# Design review: a minibinder against a DUF1871 domain-containing protein

The target is a DUF1871 domain-containing protein, and the sequence used here may cover just one domain. Its site consists mainly of two loops that mix acidic and hydrophobic side chains. All structures and outcomes below come from a model's predictions, and none from experiment.

Target sequence: MNRKANRAIIRKILLTEWDPIGVSDIPEAQDEYDAYSDTVFGMLTNQTASVDAIAQYLFKIATEHMELSYPELAERCDKAAKAIVELQSGR

Starting binder, 65 residues: SLALEVYRALRRVRRRLDAGTATREDVEEAARLVERYARESGDERQAGAFGEVLLALIRKYRRAQ

Co-folded model of the target and the binder:
Amino acid sequence: MNRKANRAIIRKILLTEWDPIGVSDIPEAQDEYDAYSDTVFGMLTNQTASVDAIAQYLFKIATEHMELSYPELAERCDKAAKAIVELQSGR
Amino acid sequence: SLALEVYRALRRVRRRLDAGTATREDVEEAARLVERYARESGDERQAGAFGEVLLALIRKYRRAQ
């Protein structure tokens, strides 16, 4: 099934691959990134956003909105963006 | 769990900073919980992540003063 992108799947990718504030193992915090998953869903479905565009968005959220600056952040943004774009692959 | 208490305290600071209603007491509560987590949990990675979030929130709080 190639049309698997939806907000719930993107939420899971953000929790597992991105997770800049470290909440993926806290069951009560699984909705923490829902606003960002909504935005990424729109970028993917409405704008056909590239890996780089999604990675840059996630990086901007983590560094500007959350004001984080740890070294692996850029790699996590890229990894999450790649997983998200892969949801559309095979069409 | 202590991880949940820390998360909730940090989230409270963030939300109140965004609303312009954060107090020094909010920040101090979060700081105590992050310190306690670092001391008690044995999870250095999670403690480091909480520490980075706390530092970011402290910087934002100081700018709002």

One target loop spans D19 to A29, with E32 on a helix beyond it, and the other spans E67 to Y70. The binder faces them with helices 1 and 3. Every swap is in the binder, and each mutant is compared with the parent sequence, meaning the best design so far.

## 1. F50R

Arginine replaces F50, a helix 3 residue that only grazes target I26. By the model, binding is about as likely as before, and the swap is not kept. R50 forms a salt bridge with target D25 and a hydrogen bond to the target's G22 backbone, but binder Q46 loses its own bond to G22. Gain and loss may cancel.

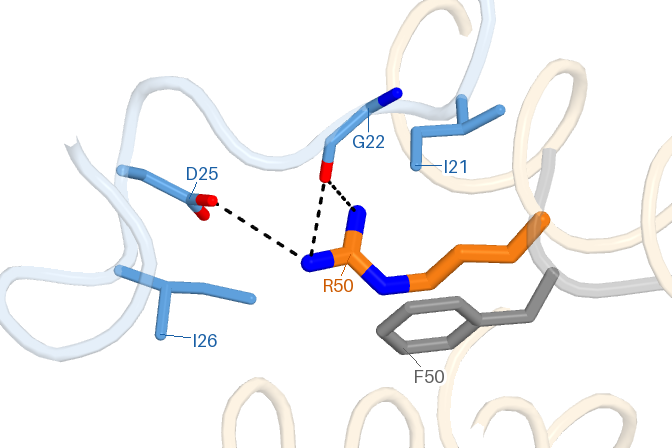
F50R beside target I21, G22, D25 and I26, with the old side chain gray, the new one orange and target residues blue. In every panel, a dashed line is a polar contact in that particular model; the text counts only contacts that most of the models share.

## 2. L4M+R11Y+K60R

On helix 1, L4 rests against target E28 and R11 brushes target E32, while K60 on helix 3 just reaches target E67. The model finds this mutant far less likely to bind. It yields no reliable pose, so contacts cannot show which swap is responsible.

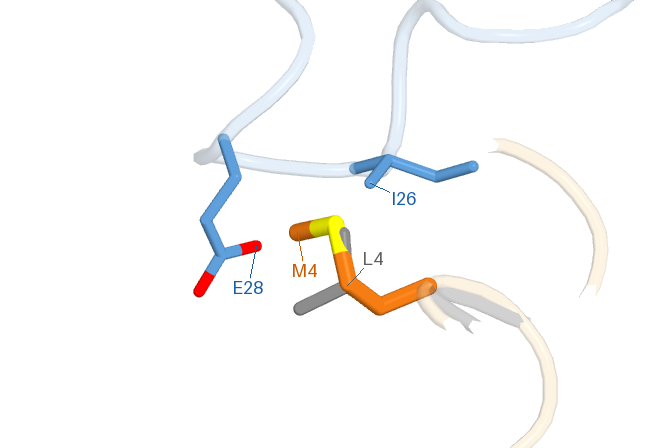
L4M laid onto the parent's pose, near target I26 and E28.

## 3. L4I+A49G+V53E

L4 contacts target E28, A49 lightly touches target I21 and G22, and V53 lies against that same I21. Predicted binding becomes much less likely, and the binder's placement is uncertain. A charge facing isoleucine could be costly, as could a helix-loosening glycine, but neither is tested alone.

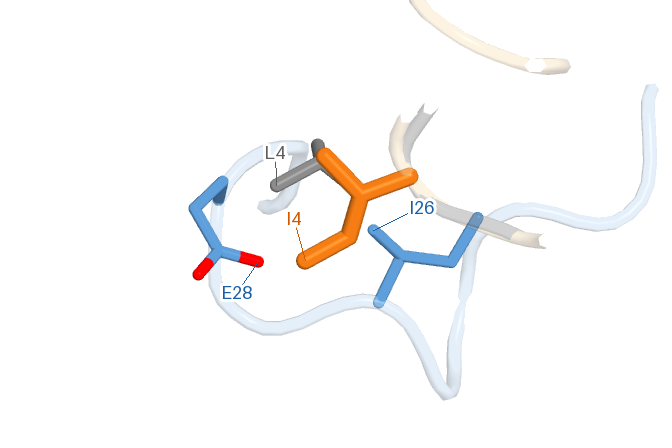
L4I superimposed on the parent's pose, with target I26 and E28.

## 4. Y7V+R14E+A19P+L55R

Y7 sits among target V23, I26, A29 and E32 and hydrogen-bonds to E32, which also pairs with binder R14. Binder A19 and L55 make no lasting target contact. This combination is far less likely to bind, by the model, and has no dependable pose. Glutamate at 14 may repel target E32, and proline may distort helix 1.

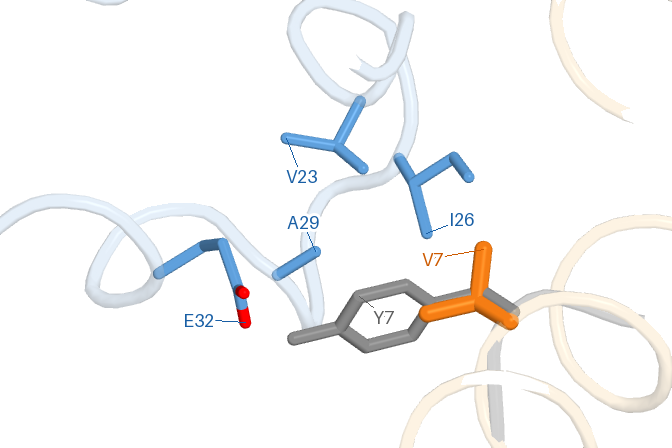
Y7V laid onto the parent's pose, among target V23, I26, A29 and E32.

## 5. A3V+L4F+R45P+K60R

A3 and K60 skim target I26 and E67 respectively, L4 meets target E28, and R45 lies near the like charge of target R76. The model rates binding less likely and cannot place the binder with confidence. Proline within helix 3 may cost more than relieving the repulsion gains.

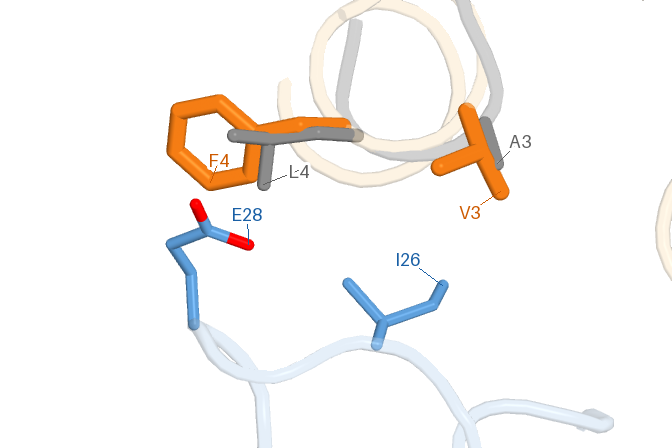
L4F and A3V next to target I26 and E28.

## 6. A49L

Leucine replaces the small A49 on helix 3, which scarcely reaches target I21 and G22. The mutant is far more likely to bind, by the model, and becomes the parent sequence. L49 nestles against target G22 and Y70. Its longer, flexible side chain probably fills space between the two loops that alanine leaves empty.

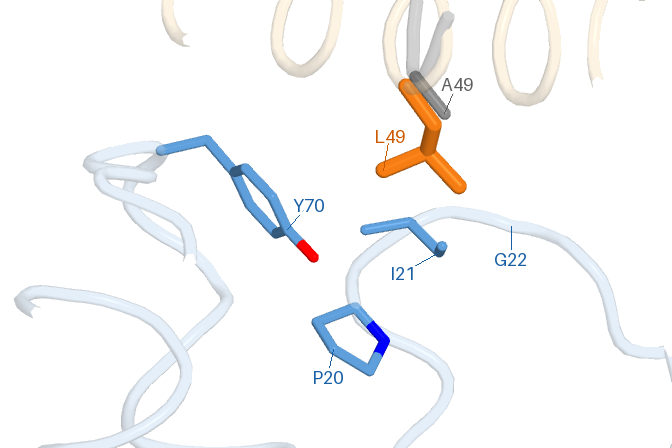
A49L with target P20, I21, G22 and Y70.

## 7. Q46L

Q46, on helix 3, lies against target G22 and hydrogen-bonds to its backbone. With leucine there, modelled binding is much less likely. L46 still touches G22 but cannot make the bond, and binder L49 loses its G22 contact. In this pose, the loop backbone appears to need a polar partner.

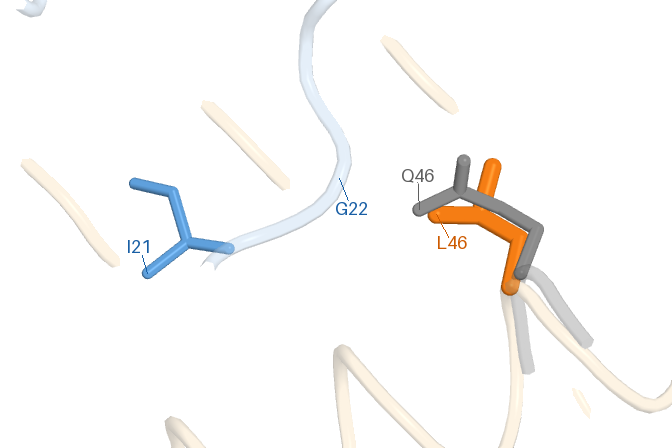
Q46L beside target I21 and G22.

## 8. Y7H+A56F+R59L

Y7 covers target V23, I26, A29 and E32. On helix 3, A56 sits against target E67 and R59 bonds to that residue's backbone. The model judges the mutant far less likely to bind and gives no trustworthy pose. Both loops are affected: histidine offers less hydrophobic surface, leucine cannot replace arginine's hydrogen bond, and phenylalanine may crowd E67.

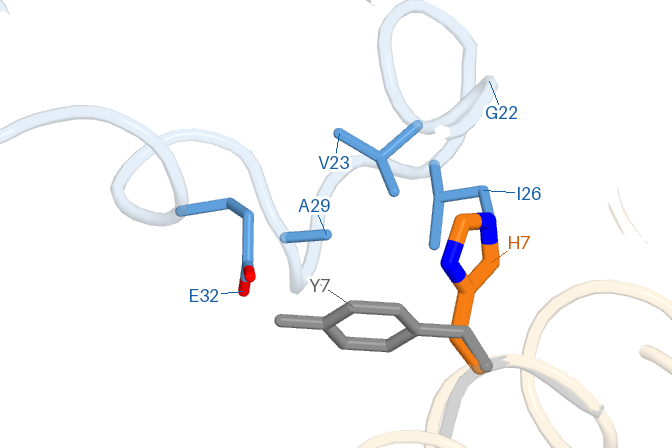
Y7H overlaid on the parent's pose, with target G22, V23, I26, A29 and E32.

## 9. F50R

This swap now comes alongside L49, where F50 has only glancing contact with target I21, G22 and I26. The predicted chance of binding is essentially unchanged, so the parent sequence stays. R50 again pairs with target D25 and takes over the G22 backbone bond from binder Q46. Binder L49 gains contact with target R76, but binder D43 approaches the like-charged D25, perhaps offsetting the gains.

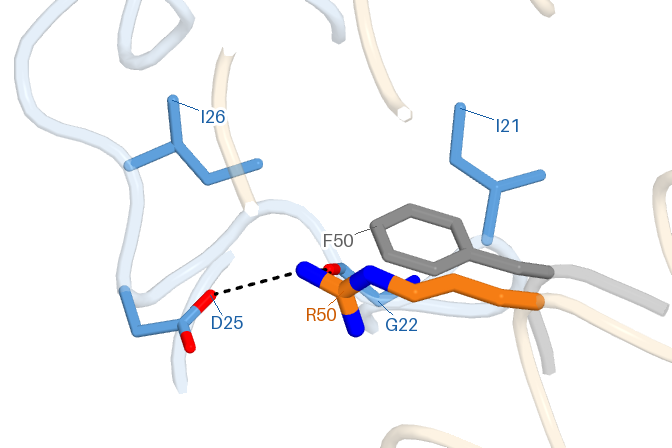
F50R near target I21, G22, D25 and I26.

## 10. D18P+Q46R+V53I

D18 on helix 1 has no stable target contact, Q46 bonds to the backbone of target G22, and V53 leans on target I21. Binding is far less likely in the model, with no settled pose. Proline could disturb the helix, or either interface swap could spoil the fit against the loop.

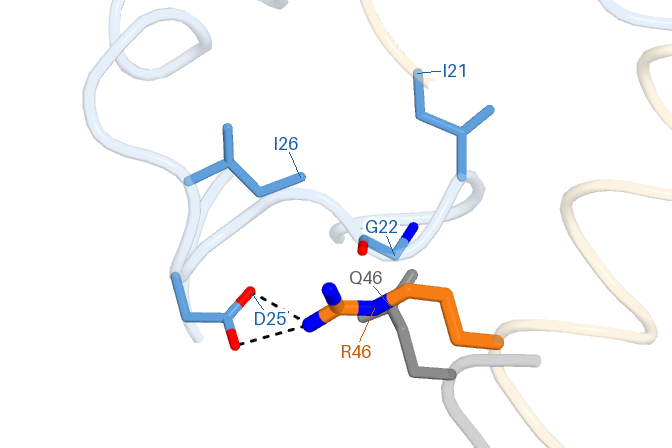
Q46R with target I21, G22, D25 and I26.

## 11. E52F+A56Y+R63I

Along helix 3, E52 rests on target Y70, A56 meets target E67, and R63 forms a salt bridge with that glutamate. The mutant comes out much less likely to bind, by the model. Without a reliable pose, losing the salt bridge and adding bulk at 56 are only plausible causes.

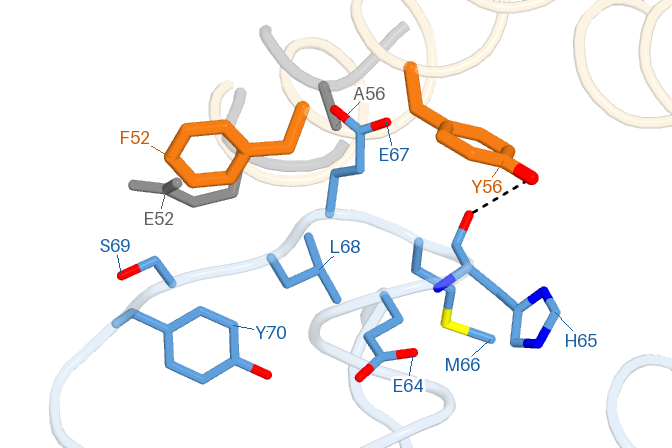
A56Y and E52F along the target stretch from E64 to Y70.

## 12. L49A+E52A+V53E

L49 spans target G22 and Y70, E52 also touches Y70, and V53 contacts target I21. The computed likelihood of binding falls sharply, and no pose is convincing. Reversing the helpful A49L probably contributes. V53E also appears in mutant 3, which casts suspicion on it without isolating it.

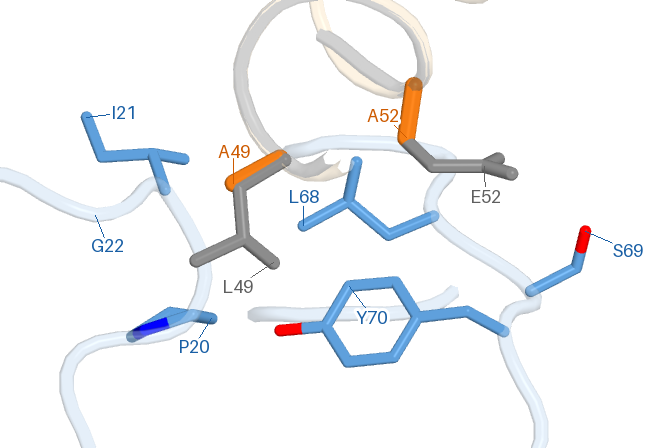
L49A and E52A laid onto the parent's pose, with target P20 to G22 and L68 to Y70.

## 13. L4A+Y7Q+L49V+E52Y

L4 lies on target I26 and E28, and Y7 on the neighbouring patch from V23 to E32. L49 and E52 share target Y70. By the model, the result is far less likely to bind, and its position is unresolved. Trimming hydrophobic surface from both helices may leave too little to hold the loops.

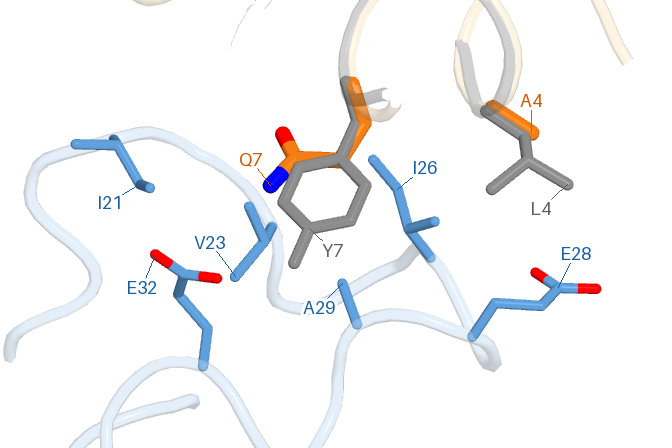
Y7Q and L4A set on the parent's pose, near target I21, V23, I26, E28, A29 and E32.

## 14. E52F

Here E52, which lies against target Y70, changes alone. The model sees about the same chance of binding, and glutamate is retained. F52 also rests on Y70, so an aromatic ring seems to add little. This suggests that the loss in mutant 11 involves its other swaps.

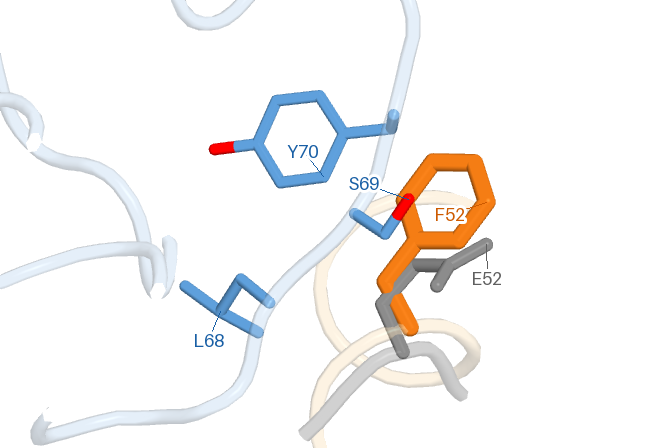
E52F beside target L68, S69 and Y70.

## 15. F50R+I58Q+K60R

F50 grazes target I21, G22 and I26, while I58 and K60, further along helix 3, have no consistent target contact. Together the swaps make binding more likely, by the model, and all three join A49L in the parent sequence.

R50 replaces binder Q46 as the partner of the target's G22 backbone, R60 settles against target E67, and L49 reaches target R76. Q58 still lacks a steady contact. Because F50R alone is neutral, the gain probably needs I58Q, K60R or the combination.

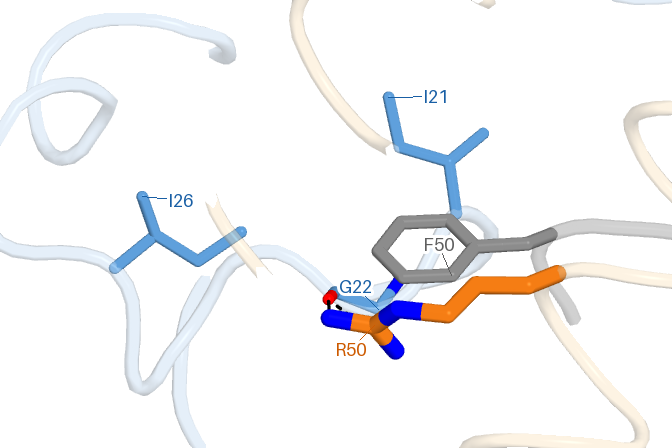
F50R with target I21, G22 and I26.

## 16. E52A

Alanine shortens E52, still a neighbour of target Y70. Predicted binding is neither clearly more nor less likely, and the swap is not carried forward. A52 keeps the Y70 contact, which apparently requires neither glutamate's length nor its charge.

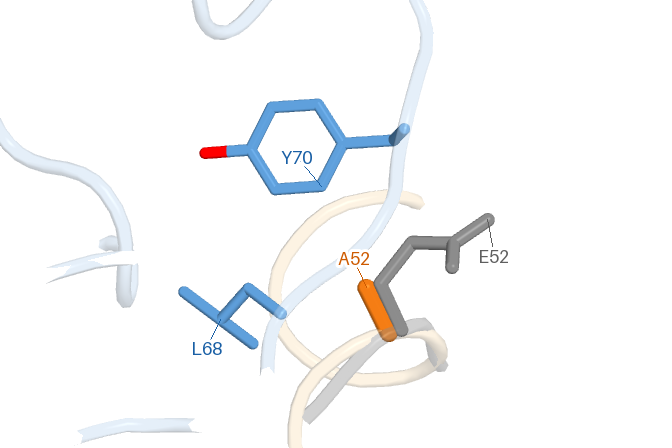
E52A next to target L68 and Y70.

## 17. L4H+R8Y+R14H

On helix 1, L4 contacts target I26 and E28, R8 has no regular target partner, and R14 pairs with target E32. This mutant is much less likely to bind according to the model, which finds no firm pose. Histidine is mostly uncharged at neutral pH, so a lost salt bridge at 14 is one possible cause.

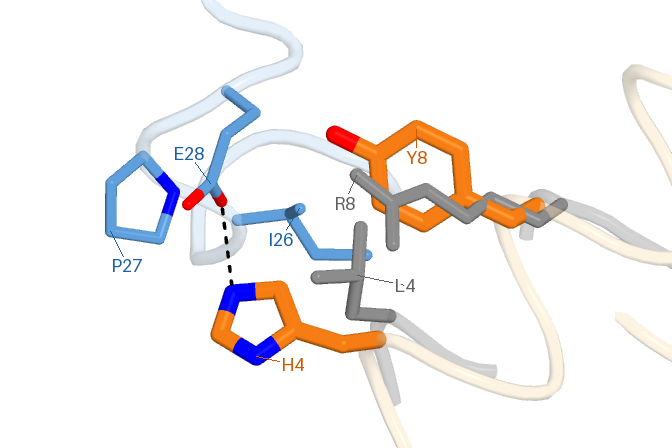
L4H and R8Y near target I26, P27 and E28.

## 18. L4V+L49F+V53L

L4 touches target I26 and E28, L49 touches target Y70 and R76, and V53 touches target I21. The model makes this mutant far less likely to bind.

F49 spreads over target P20, I21, G22 and Y70, L53 stays on I21, and V4 hardly reaches its partners. Binder Y7 and R8 gain contact with target E28, while binder A3 leaves target I26 and binder E52 leaves Y70. These mixed changes do not clearly explain so large a loss.

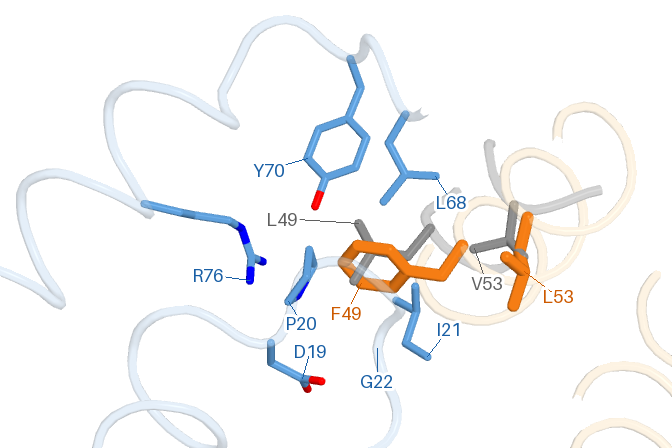
L49F and V53L with target D19 to G22, L68, Y70 and R76.

## 19. Y7G+R45M+L49Q+E52D

Y7 covers target V23, I26, A29 and E32, and R45 sits near the positive target R76. L49 contacts target Y70 and R76, and E52 also meets Y70. By the model, the mutant is more likely to bind, and all four swaps are kept.

The pose shifts. Q49 hydrogen-bonds to target Y70 and the backbone of target D19 and P20. D52 lies against target L68 and Y70 and bonds to the backbone of target S69 and Y70. M45 removes the like-charge pairing and rests on target E72. G7 only brushes target I26, but binder R8 now contacts I26 and forms a salt bridge with target E28, whose backbone bonds to binder R11. Binder A3 and L4 lose contact with I26 and E28 respectively.

Satisfying the loops' backbone groups plausibly outweighs the lost tyrosine, though no single swap can take the credit.

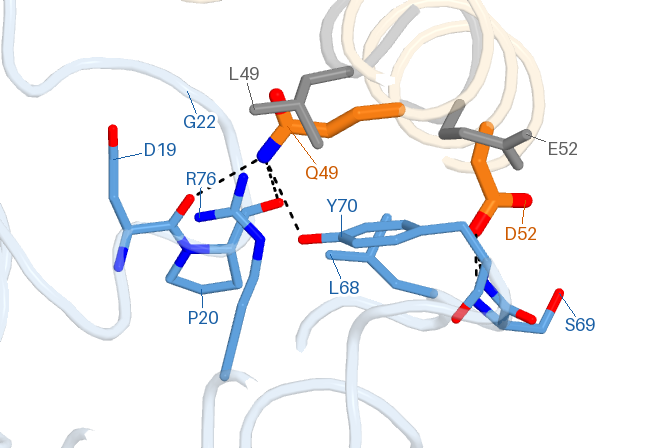
L49Q and E52D among target D19, P20, G22, L68, S69, Y70 and R76.

## The best design and what the target wants

Mutant 19 ranks highest and is predicted to be far more likely to bind than the start, with a confidently modelled interface. It carries Y7G+R45M+L49Q+E52D on top of A49L and F50R+I58Q+K60R, so position 49 ends as glutamine.

Final sequence: SLALEVGRALRRVRRRLDAGTATREDVEEAARLVERYARESGDEMQAGQRGDVLLALQRRYRRAQ

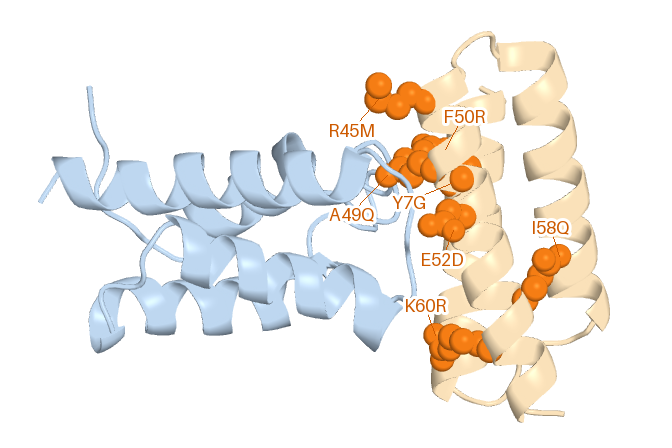
The whole final complex, with the target pale blue, the binder pale orange and side chains that differ from the start as orange spheres.

The predictions favor a binder that bridges both target loops from position 49 with a flexible, medium-sized side chain. Leucine gives the only gain traced to a single swap, and glutamine adds hydrogen bonds in the best design, alongside aspartate at 52 and uncharged methionine at 45. Position 52 is otherwise tolerant. Small hydrophobic residues suit 53 and 56, with valine against target I21 and L68 and alanine against target E67.

Around this centre, the model favors arginines facing the target's glutamates: R8 at E28, R11 and R14 at E32, and R59 and R63 at E67. Binder L4 covers target I26, while Y7 is dispensable in the shifted pose.

The clearest thing to avoid is leaving the target's D19 to G22 backbone without a polar partner, a role filled in different designs by binder Q46, R50 or Q49. Combined swaps also argue, less directly, against helix prolines, acid at 14 or 53, aromatic bulk at 49 or 56, and replacing L4.